# Nanobody mutations against the RepL domain of *Peptoanaerobacter stomatis*

The target was a RepL domain-containing protein, a plasmid replication protein from *Peptoanaerobacter stomatis*. The binder was a nanobody, a single antibody domain that reaches its target mainly through three loops, CDR1 to CDR3. Every statement about binding here was inferred from computed structures; nothing was measured.

Target sequence: MYIKKVKNINWFATTIEGMENLYKCNYSKFKGENNLTSSDYRLLFYLLSKIDDNNMAEVEKYENIVKKDKIGLSIRKISEGFKKLIKAEIIIKVKTKYMDMIETTTDTGEIKNERNVIKTYFINPRYFYTGGKENLINKKKYFDDILGKKLSK

Starting design: QVQLVESGGGLVQAGGSLRLSCAASGSISSIYYMGWYRQAPGKERELVAAISTLGRTKYADSVKGRFTISRDNAKNTVYLQMNSLKPEDTAVYYCNFVDLPDDDDDDDDDDYWGKGTPVTVSS

Here is the predicted structure of the unmutated complex.
């Protein structure tokens, strides 16, 4: 696979080994949960479309993903997909940013107060990475450090 | 309404071994981490060991090399093999299951805790 970074274009790279590990992924042997499904890969591609130079993707809450980005998945499939990608260590949640409360009007004319949420996920650089190979080792270390902290209470 | 049931605790002499088990009941399909914590009288609860879905482990420094955590994902069960036990290991041991939240606005994982199983290591 030939992915080349061109000036003024954001690209990500992968390796043959990374792609092989991804399609062979069996993150869970619990109750028939096995490999990633087509819905899970669609969600992953959506996250990759948002990847930045720090290997991070910012997304809104599930309702806004469905309404605004029209990825063709239900809220349930998005929620299940995130859980699978996290359990498989393909992504990890880094932070949540709560935006200011705003007043909105629904399609039926109801007035409600809403707060948008921006969630940041770090994408495991073993599968997909941005930036030069020079920083790949540091990104792997950073991912492993975050994962290790998740095991602490 | 997940219920965690611990077993395997008790009294043992120093240098001995125990194997703790903790099984979850109910419908749980999103358990992310399983682990063991302990609390001695007058002390704060501390992590003993944790294990991820993929088998990544973390141990407290005080138990490394002596304790081994494992999990059986099909049975929703976590185990703690405790070898070379010391009197300092005397505590109530609690199992902990961490679930990924269903609510996308929730920053906190859902925690489930067992009632605890006492372990006493005599000198």
């Amino acid at each position: 696979m030939y992915i080349k970074k061109v000036k003024n274009i954001n690209w990500f790279a992968t390796t043959i080994e990374g792609m092989e590990n991804l399609y062979k992924c069996n993150y869970s042997k619990f109750k028939g949960e096995n490999n990633l499904t087509s819905s899970d890969y669609r969600l992953l591609f959506y996250l990759l479309s948002k990847i930045d130079d720090n290997n991070m993707a910012e997304v809104e809450k599930y309702e806004n993903i469905v309404k605004k980005d029209k990825i063709g998945l239900s809220i349930r499939k998005i929620s299940e997909g995130f859980k699978k990608l996290i359990k498989a260590e393909i992504i990890i949640k880094v932070k949540t940013k709560y935006m200011d409360m705003i007043e909105t009007t629904t399609d039926t004319g109801e007035i409600k107060n809403e707060r948008n949420v921006i969630k940041t996920y770090f994408i495991n650089p073993r599968y997909f990475y941005t930036g030069g190979k020079e920083n790949l080792i540091n990104k792997k270390k950073y991912f492993d450090d975050i994962l290790g902290k998740k095991l602490s209470k | 309404q997940v219920q965690l049931v611990e077993s395997g605790g008790g009294l043992v002499q120093a240098g001995g071994s125990l194997r703790l088990s903790c099984a979850a009941s109910g419908s749980i399909s999103s358990i992310y981490y399983m682990g063991w914590y302990r609390q001695a009288p007058g002390k704060e609860r501390e992590l003993v060991a944790a294990i991820s879905t993929l088998g990544r482990t973390k141990y407290a420094d005080s138990v490394k090399g002596r304790f081994t955590i494992s999990r059986d994902n099909a049975k929703n069960t976590v185990y703690l093999q405790m070898n070379s036990l010391k009197p300092e290991d005397t505590a109530v041991y609690y199992c902990n299951f961490v679930d990924l939240p269903d609510d996308d606005d929730d920053d906190d994982d859902d925690d489930y805790w067992g009632k605890g199983t006492p372990v006493t290591v005599s000198s």

Residues are numbered sequentially along each chain shown, not by an antibody numbering scheme.

In its predicted pose, the starting nanobody used all three loops. In CDR1, Y32 lay against target I86 and K87, and Y33 against K150 and L151. In CDR2, L54 covered Y27, A88 and E89, while R56 formed a salt bridge with E89 and rested on L147 and L151. K58 hydrogen-bonded to S152 and to the backbone of G148. CDR3 carried a long run of aspartates toward a lysine-rich face of the target: D102 paired with K83 and D111 with K153, while D104, D105 and D107 hydrogen-bonded along Y62, K119, Y98 and T96. Just before that run, L100 sat among K83, I86 and K87.

Each round below changed the running best, which at first was this starting design.

## 1. S29H

S29, in binder CDR1, made only slight contact with target K87. The mutation replaced this small polar side chain with a larger aromatic one. S29H ranked worse, and the starting design remained the running best. H29 still only grazed K87, and elsewhere K58 of the binder lost its contact with L151. The added bulk apparently bought no new contact, though this does not fully explain the drop.

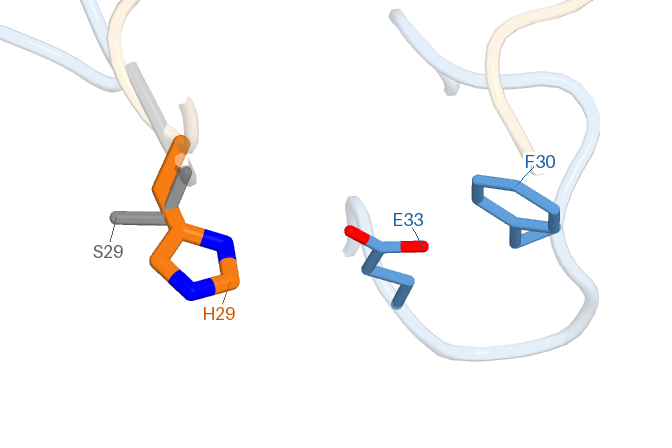
Close-up of S29H near target F30 and E33, with the old side chain in gray, the new one in orange and the target's residues in blue. Throughout, dashed lines are the polar contacts of just the one model drawn; the text goes by what most predictions agree on, which may be fewer bonds.

## 2. L100F/D106L

Two CDR3 residues changed together. L100 was buried against target K83, I86 and K87, and D106 lightly touched K93. The mutations put a larger aromatic ring at 100 and swapped a negative charge for a greasy side chain at 106. The pair was computed to be strongly unfavorable, and the running best did not change. The prediction gave no reliable placement, so there are no new contacts to read. Losing an acid near K93 may have contributed, as may the bulkier ring, but the round cannot separate the two.

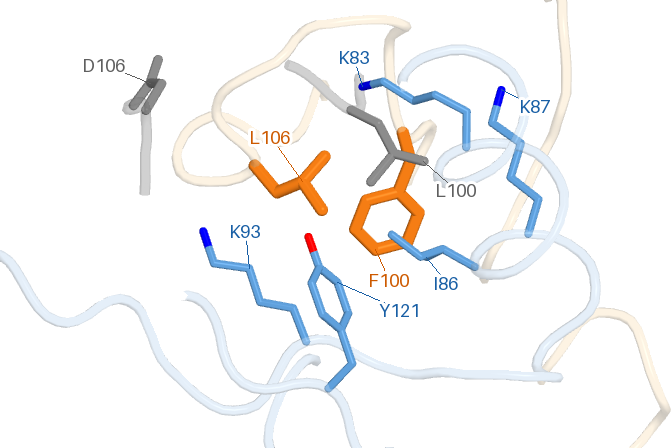
Close-up of L100F/D106L with target K83, I86, K87, K93 and Y121.

## 3. I28L/L54G

I28 in CDR1 made marginal contact with target K31, whereas L54 in CDR2 lay across Y27, A88 and E89. The first mutation exchanged one hydrophobic side chain for another of similar size; the second removed a side chain entirely. The calculation strongly disfavored the combination, so the starting design was kept. No dependable pose emerged. The loss of leucine's contact surface at 54 is a plausible cause, but the change at 28 came with it and its share is unknown.

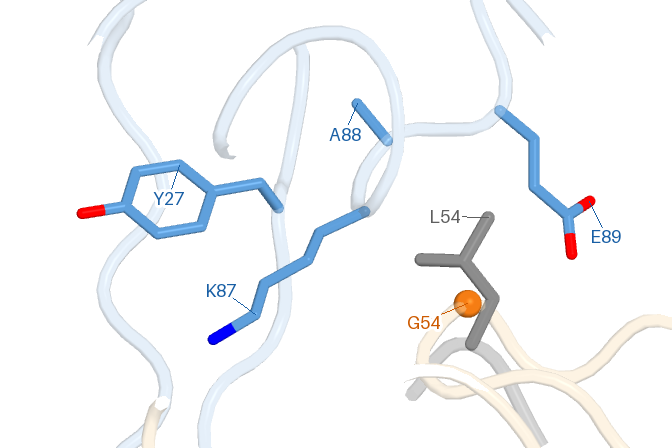
Close-up of L54G with target Y27, K87, A88 and E89.

## 4. L54W

Here position 54 changed alone, from leucine, with its contacts to target Y27, A88 and E89, to the much larger tryptophan. This mutation was expected to hurt badly, and the running best again stood. The modelled complex was too uncertain to show what W54 would touch. One possible reading is that the bulky ring system does not fit the space leucine occupied.

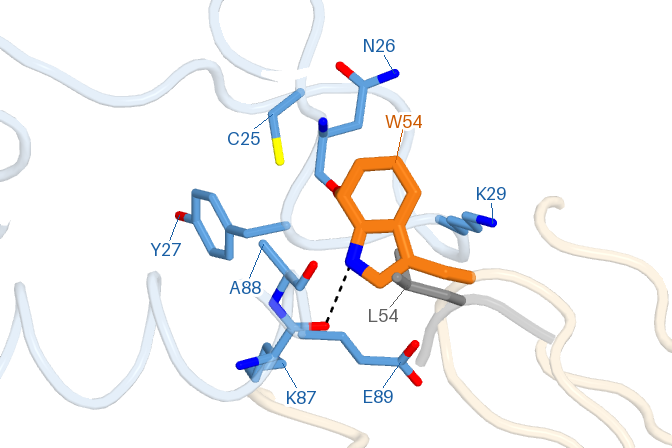
Close-up of L54W with target C25, N26, Y27, K29, K87, A88 and E89.

## 5. L100R

L100 of CDR3 sat against target K83, I86 and K87, a surface that is partly greasy and partly positive. The mutation placed a positively charged arginine there. L100R ranked far worse, leaving the starting design in place. No trustworthy arrangement was predicted, but the likely problem is simple: arginine gives up leucine's hydrophobic character and brings a positive charge toward two lysines.

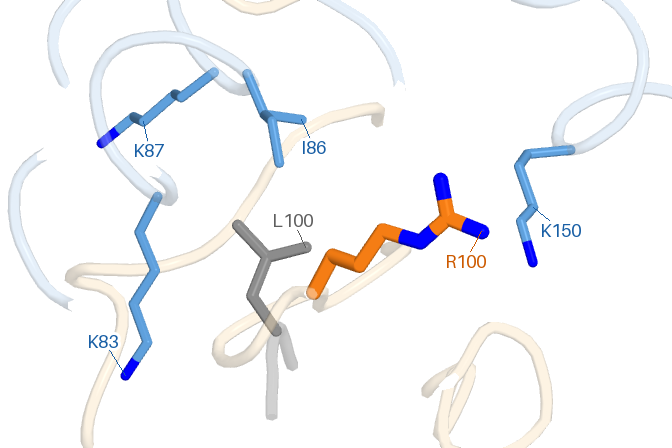
Close-up of L100R with target K83, I86, K87 and K150.

## 6. P101I

P101 lies in CDR3 between L100 and D102 and made only slight contact with target K83. The mutation replaced proline with isoleucine, which is also hydrophobic but lacks the ring that restricts the backbone. It was computed to be highly unfavorable, and the running best was unchanged. The pose could not be trusted, and proline's small contact does not account for so large a drop. A change in the loop's shape is possible, but the contacts do not show it.

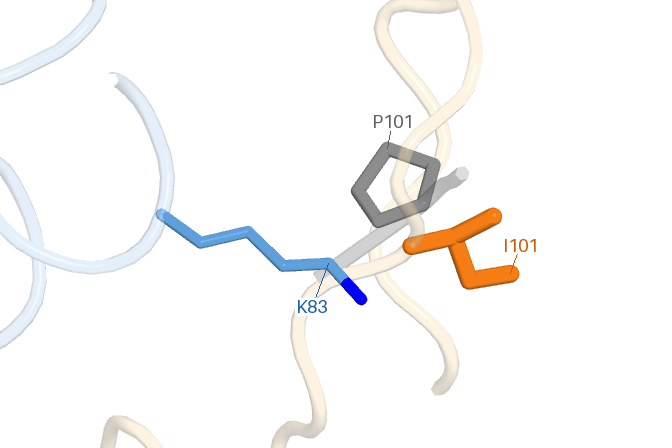
Close-up of P101I with target K83.

## 7. T53S

T53 in CDR2 made slight contact with target S28 and K87. The mutation kept the hydroxyl group but removed a methyl group. T53S was favored by the calculation and became the new running best. The S53 side chain hydrogen-bonded to the backbone of Y27 and K87 and rested against K87. Elsewhere, the backbone of binder D102 gained a hydrogen bond to S79. The smaller residue may let its hydroxyl come closer to the target.

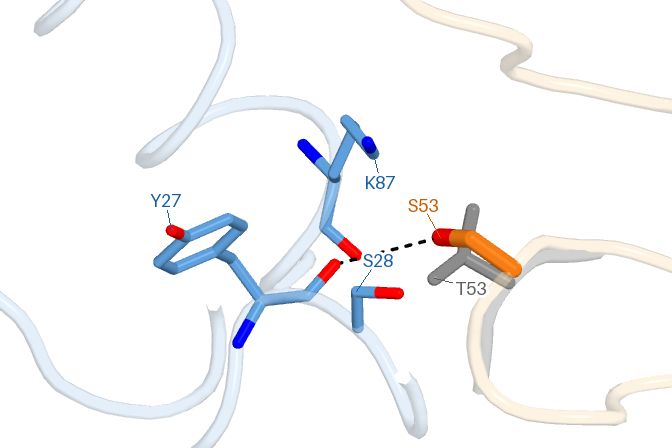
Close-up of T53S with target Y27, S28 and K87.

## 8. L54A

Now on the T53S background, position 54 changed again, this time to a small hydrophobic residue. L54 still covered target Y27, A88 and E89. L54A ranked worse, though not drastically so, and T53S stayed the running best. A54 kept contact with E89 but not with Y27 or A88. There were gains nearby, as S52 hydrogen-bonded to E89 and R56 lay against it, but the D102 backbone bond to S79 disappeared. The lost hydrophobic contact probably outweighed the gains.

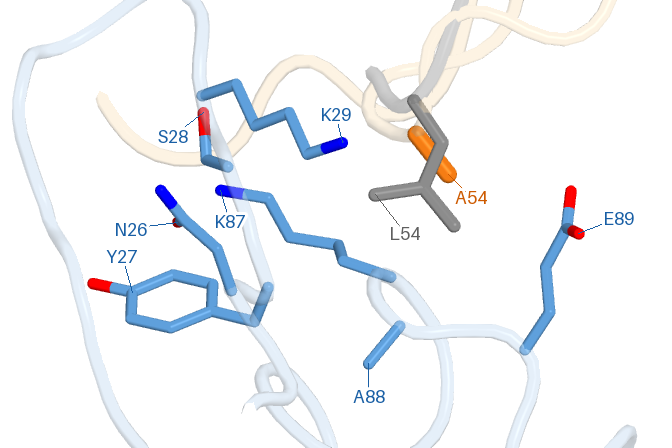
Close-up of L54A with target N26, Y27, S28, K29, K87, A88 and E89.

## 9. L54A/D102Q

This round paired the same alanine with a change in CDR3. L54 touched target Y27, A88 and E89; D102 formed a salt bridge with K83 and a backbone hydrogen bond to S79. Glutamine at 102 is polar but uncharged. The pair was expected to hurt, and T53S was retained. A54 met only E89, and Q102 kept no more than a slight contact with K83. S52 again hydrogen-bonded to E89, but the side-chain bonds from Y37 to the backbone of K153 and from S53 to the backbone of Y27 were lost. Losing the charge pair with K83 is a likely factor, though its share cannot be told from this round.

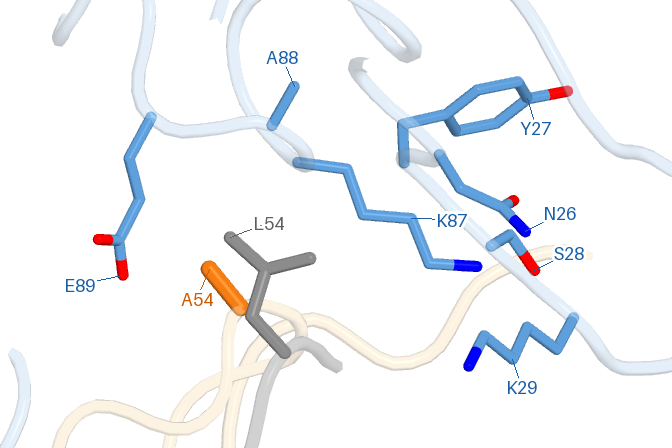
Close-up of L54A, from the L54A/D102Q round, with target N26, Y27, S28, K29, K87, A88 and E89.

## 10. D102Q

The CDR3 change was then made by itself, replacing the aspartate that paired with target K83 and whose backbone bonded to S79. D102Q was disfavored by the calculation, so the running best remained T53S. Q102 did hydrogen-bond to K83, but the salt bridge and the bond to S79 were gone. A neutral side chain can still bond to a lysine, yet it probably offers less here than an opposite charge.

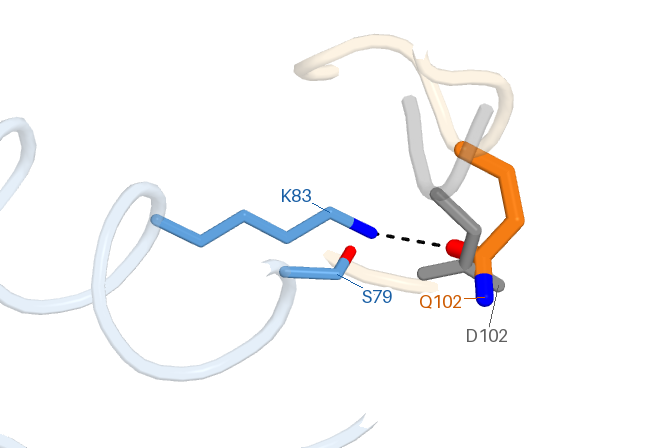
Close-up of D102Q with target S79 and K83.

## 11. S52G

S52 in CDR2 made slight contact with target E89. The mutation removed its side chain and, with it, the hydroxyl. S52G was computed to be unfavorable, and T53S was carried on. G52 made only a glancing contact with L151, and neighboring S53 lost its hydrogen bond to the backbone of Y27. Glycine cannot offer a polar side chain to E89, and its flexibility may also have disturbed the loop.

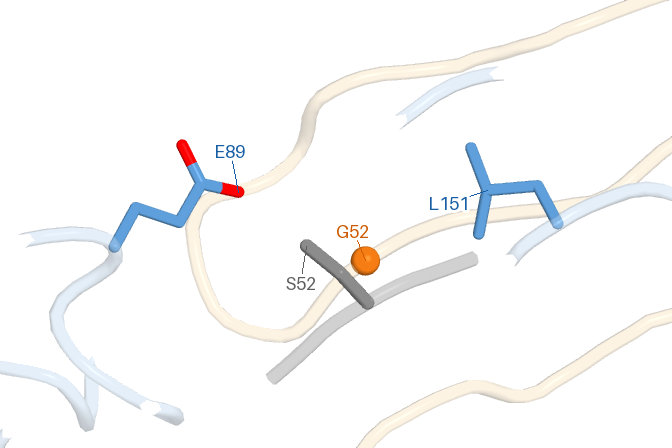
Close-up of S52G with target E89 and L151.

## 12. R56Y

R56 in CDR2 formed a salt bridge with target E89 and rested on L151. The mutation exchanged its positive charge for an uncharged aromatic ring. R56Y ranked far worse, and T53S stayed in place. No dependable pose was available for Y56. Tyrosine cannot replace the charge pairing with E89, which is the likeliest reason for the fall.

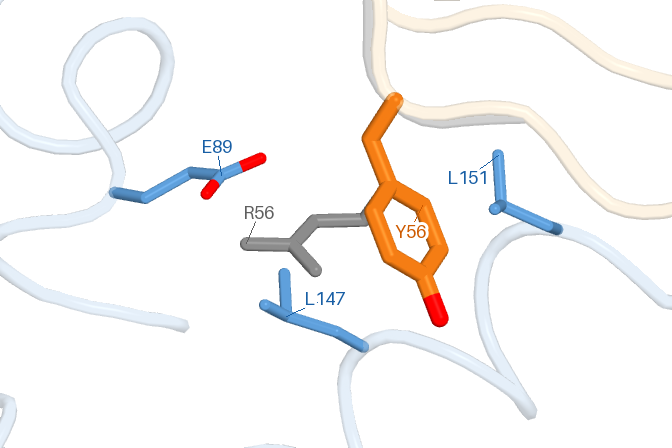
Close-up of R56Y, the variant laid onto the earlier design's pose, with target E89, L147 and L151.

## 13. S52T/L54A

Two CDR2 residues changed together on the T53S background. S52 touched target E89 only slightly, while L54 covered Y27, A88 and E89. The mutations added a methyl group at 52 and trimmed the side chain at 54. The pair was expected to help and became the new running best. T52 hydrogen-bonded to E89 and lay against L147 and L151; A54 kept its contact with E89. Binder L47 now reached L151, R56 rested on E89, and the Y37 side chain bonded to the backbone of L151 instead of K153. Y32's contact with K87 and S53's bond to the Y27 backbone were lost. Since L54A alone had ranked worse on this same background, threonine seems to make the difference, perhaps by joining a hydroxyl to a hydrophobic methyl. S52T was not tried alone.

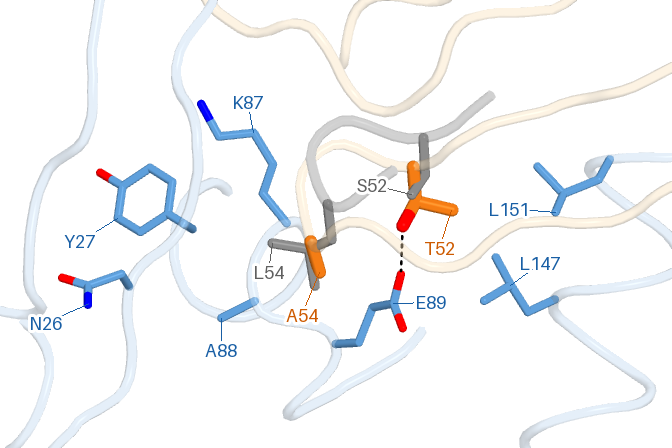
Close-up of S52T/L54A with target N26, Y27, K87, A88, E89, L147 and L151.

## 14. R56Y

The arginine-to-tyrosine change was repeated on the new running best. There R56 formed salt bridges with target E89 and D144 and lay against E89 and L147, although the like-charged R126 was close. The mutation was again computed to be strongly unfavorable, and the T53S/S52T/L54A design was kept. Once more, the placement of Y56 was unreliable. Losing a positive charge between two acids probably cost more than any relief from R126 returned.

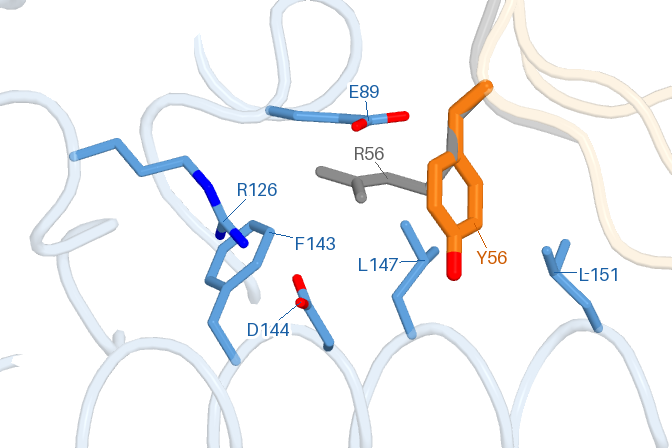
Close-up of R56Y, the variant laid onto the earlier design's pose, with target E89, R126, F143, D144, L147 and L151.

## 15. D107L

D107 in CDR3 hydrogen-bonded to target T96. Leucine replaced this charged side chain with a hydrophobic one of similar length. D107L ranked far worse, and the running best was unchanged. L107 lay against Y98, but the bond to T96 was gone. The new hydrophobic contact evidently did not compensate in the calculation, probably because leucine can neither hydrogen-bond through its side chain nor carry a negative charge.

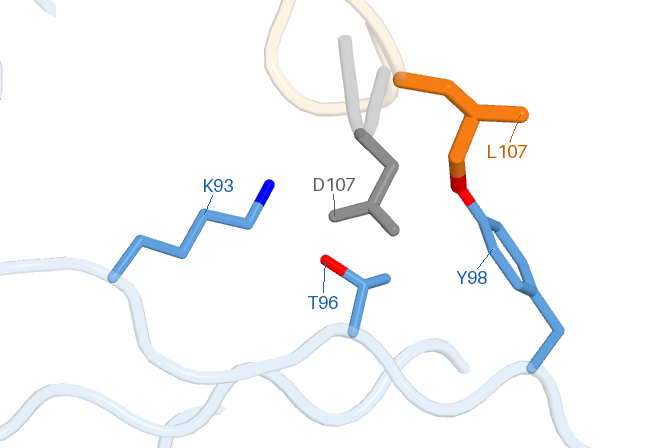
Close-up of D107L with target K93, T96 and Y98.

## The final design

The overall best was the starting nanobody carrying S52T/T53S/L54A, three adjacent changes in CDR2. It ranked far better than the start, with a predicted interface of moderate confidence.

Final design: QVQLVESGGGLVQAGGSLRLSCAASGSISSIYYMGWYRQAPGKERELVAAITSAGRTKYADSVKGRFTISRDNAKNTVYLQMNSLKPEDTAVYYCNFVDLPDDDDDDDDDDYWGKGTPVTVSS

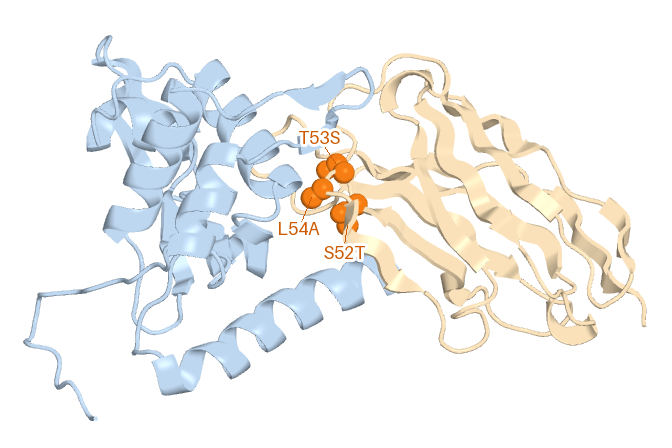
The whole final complex, with the target in pale blue, the binder in pale orange and the side chains that differ from the start as orange spheres.

## What this target wants from a binder

The predictions favor a binder that matches three kinds of surface. Around target K83, I86 and K87, they favor a hydrophobic residue at position 100: arginine fared far worse, as did phenylalanine, though the latter was tried only alongside D106L. Next to it, an acid at 102 suits K83, and neutral glutamine was a weaker substitute. P101 also appears worth keeping, for reasons the contacts leave unclear.

Around E89, D144, L147 and L151, the predictions favor a positive charge at 56, where tyrosine fared far worse on both backgrounds. Small hydroxyl-bearing residues suit 52 and 53: serine outranked threonine at 53, while threonine at 52 did well together with A54. Glycine at 52 was disfavored. Position 54 depends on its neighbor: leucine was better than alanine beside S52, but alanine was acceptable beside T52. Tryptophan there was strongly disfavored, and so was glycine, though only in combination with I28L.

Along the strands bearing T96, Y98 and K119, the predictions favor keeping the polar, acidic character of CDR3, and D107 in particular should not become leucine. The main things to avoid are positive charge beside the K83 and K87 lysines, loss of the charges that pair with K83 and E89, and extra bulk at 54.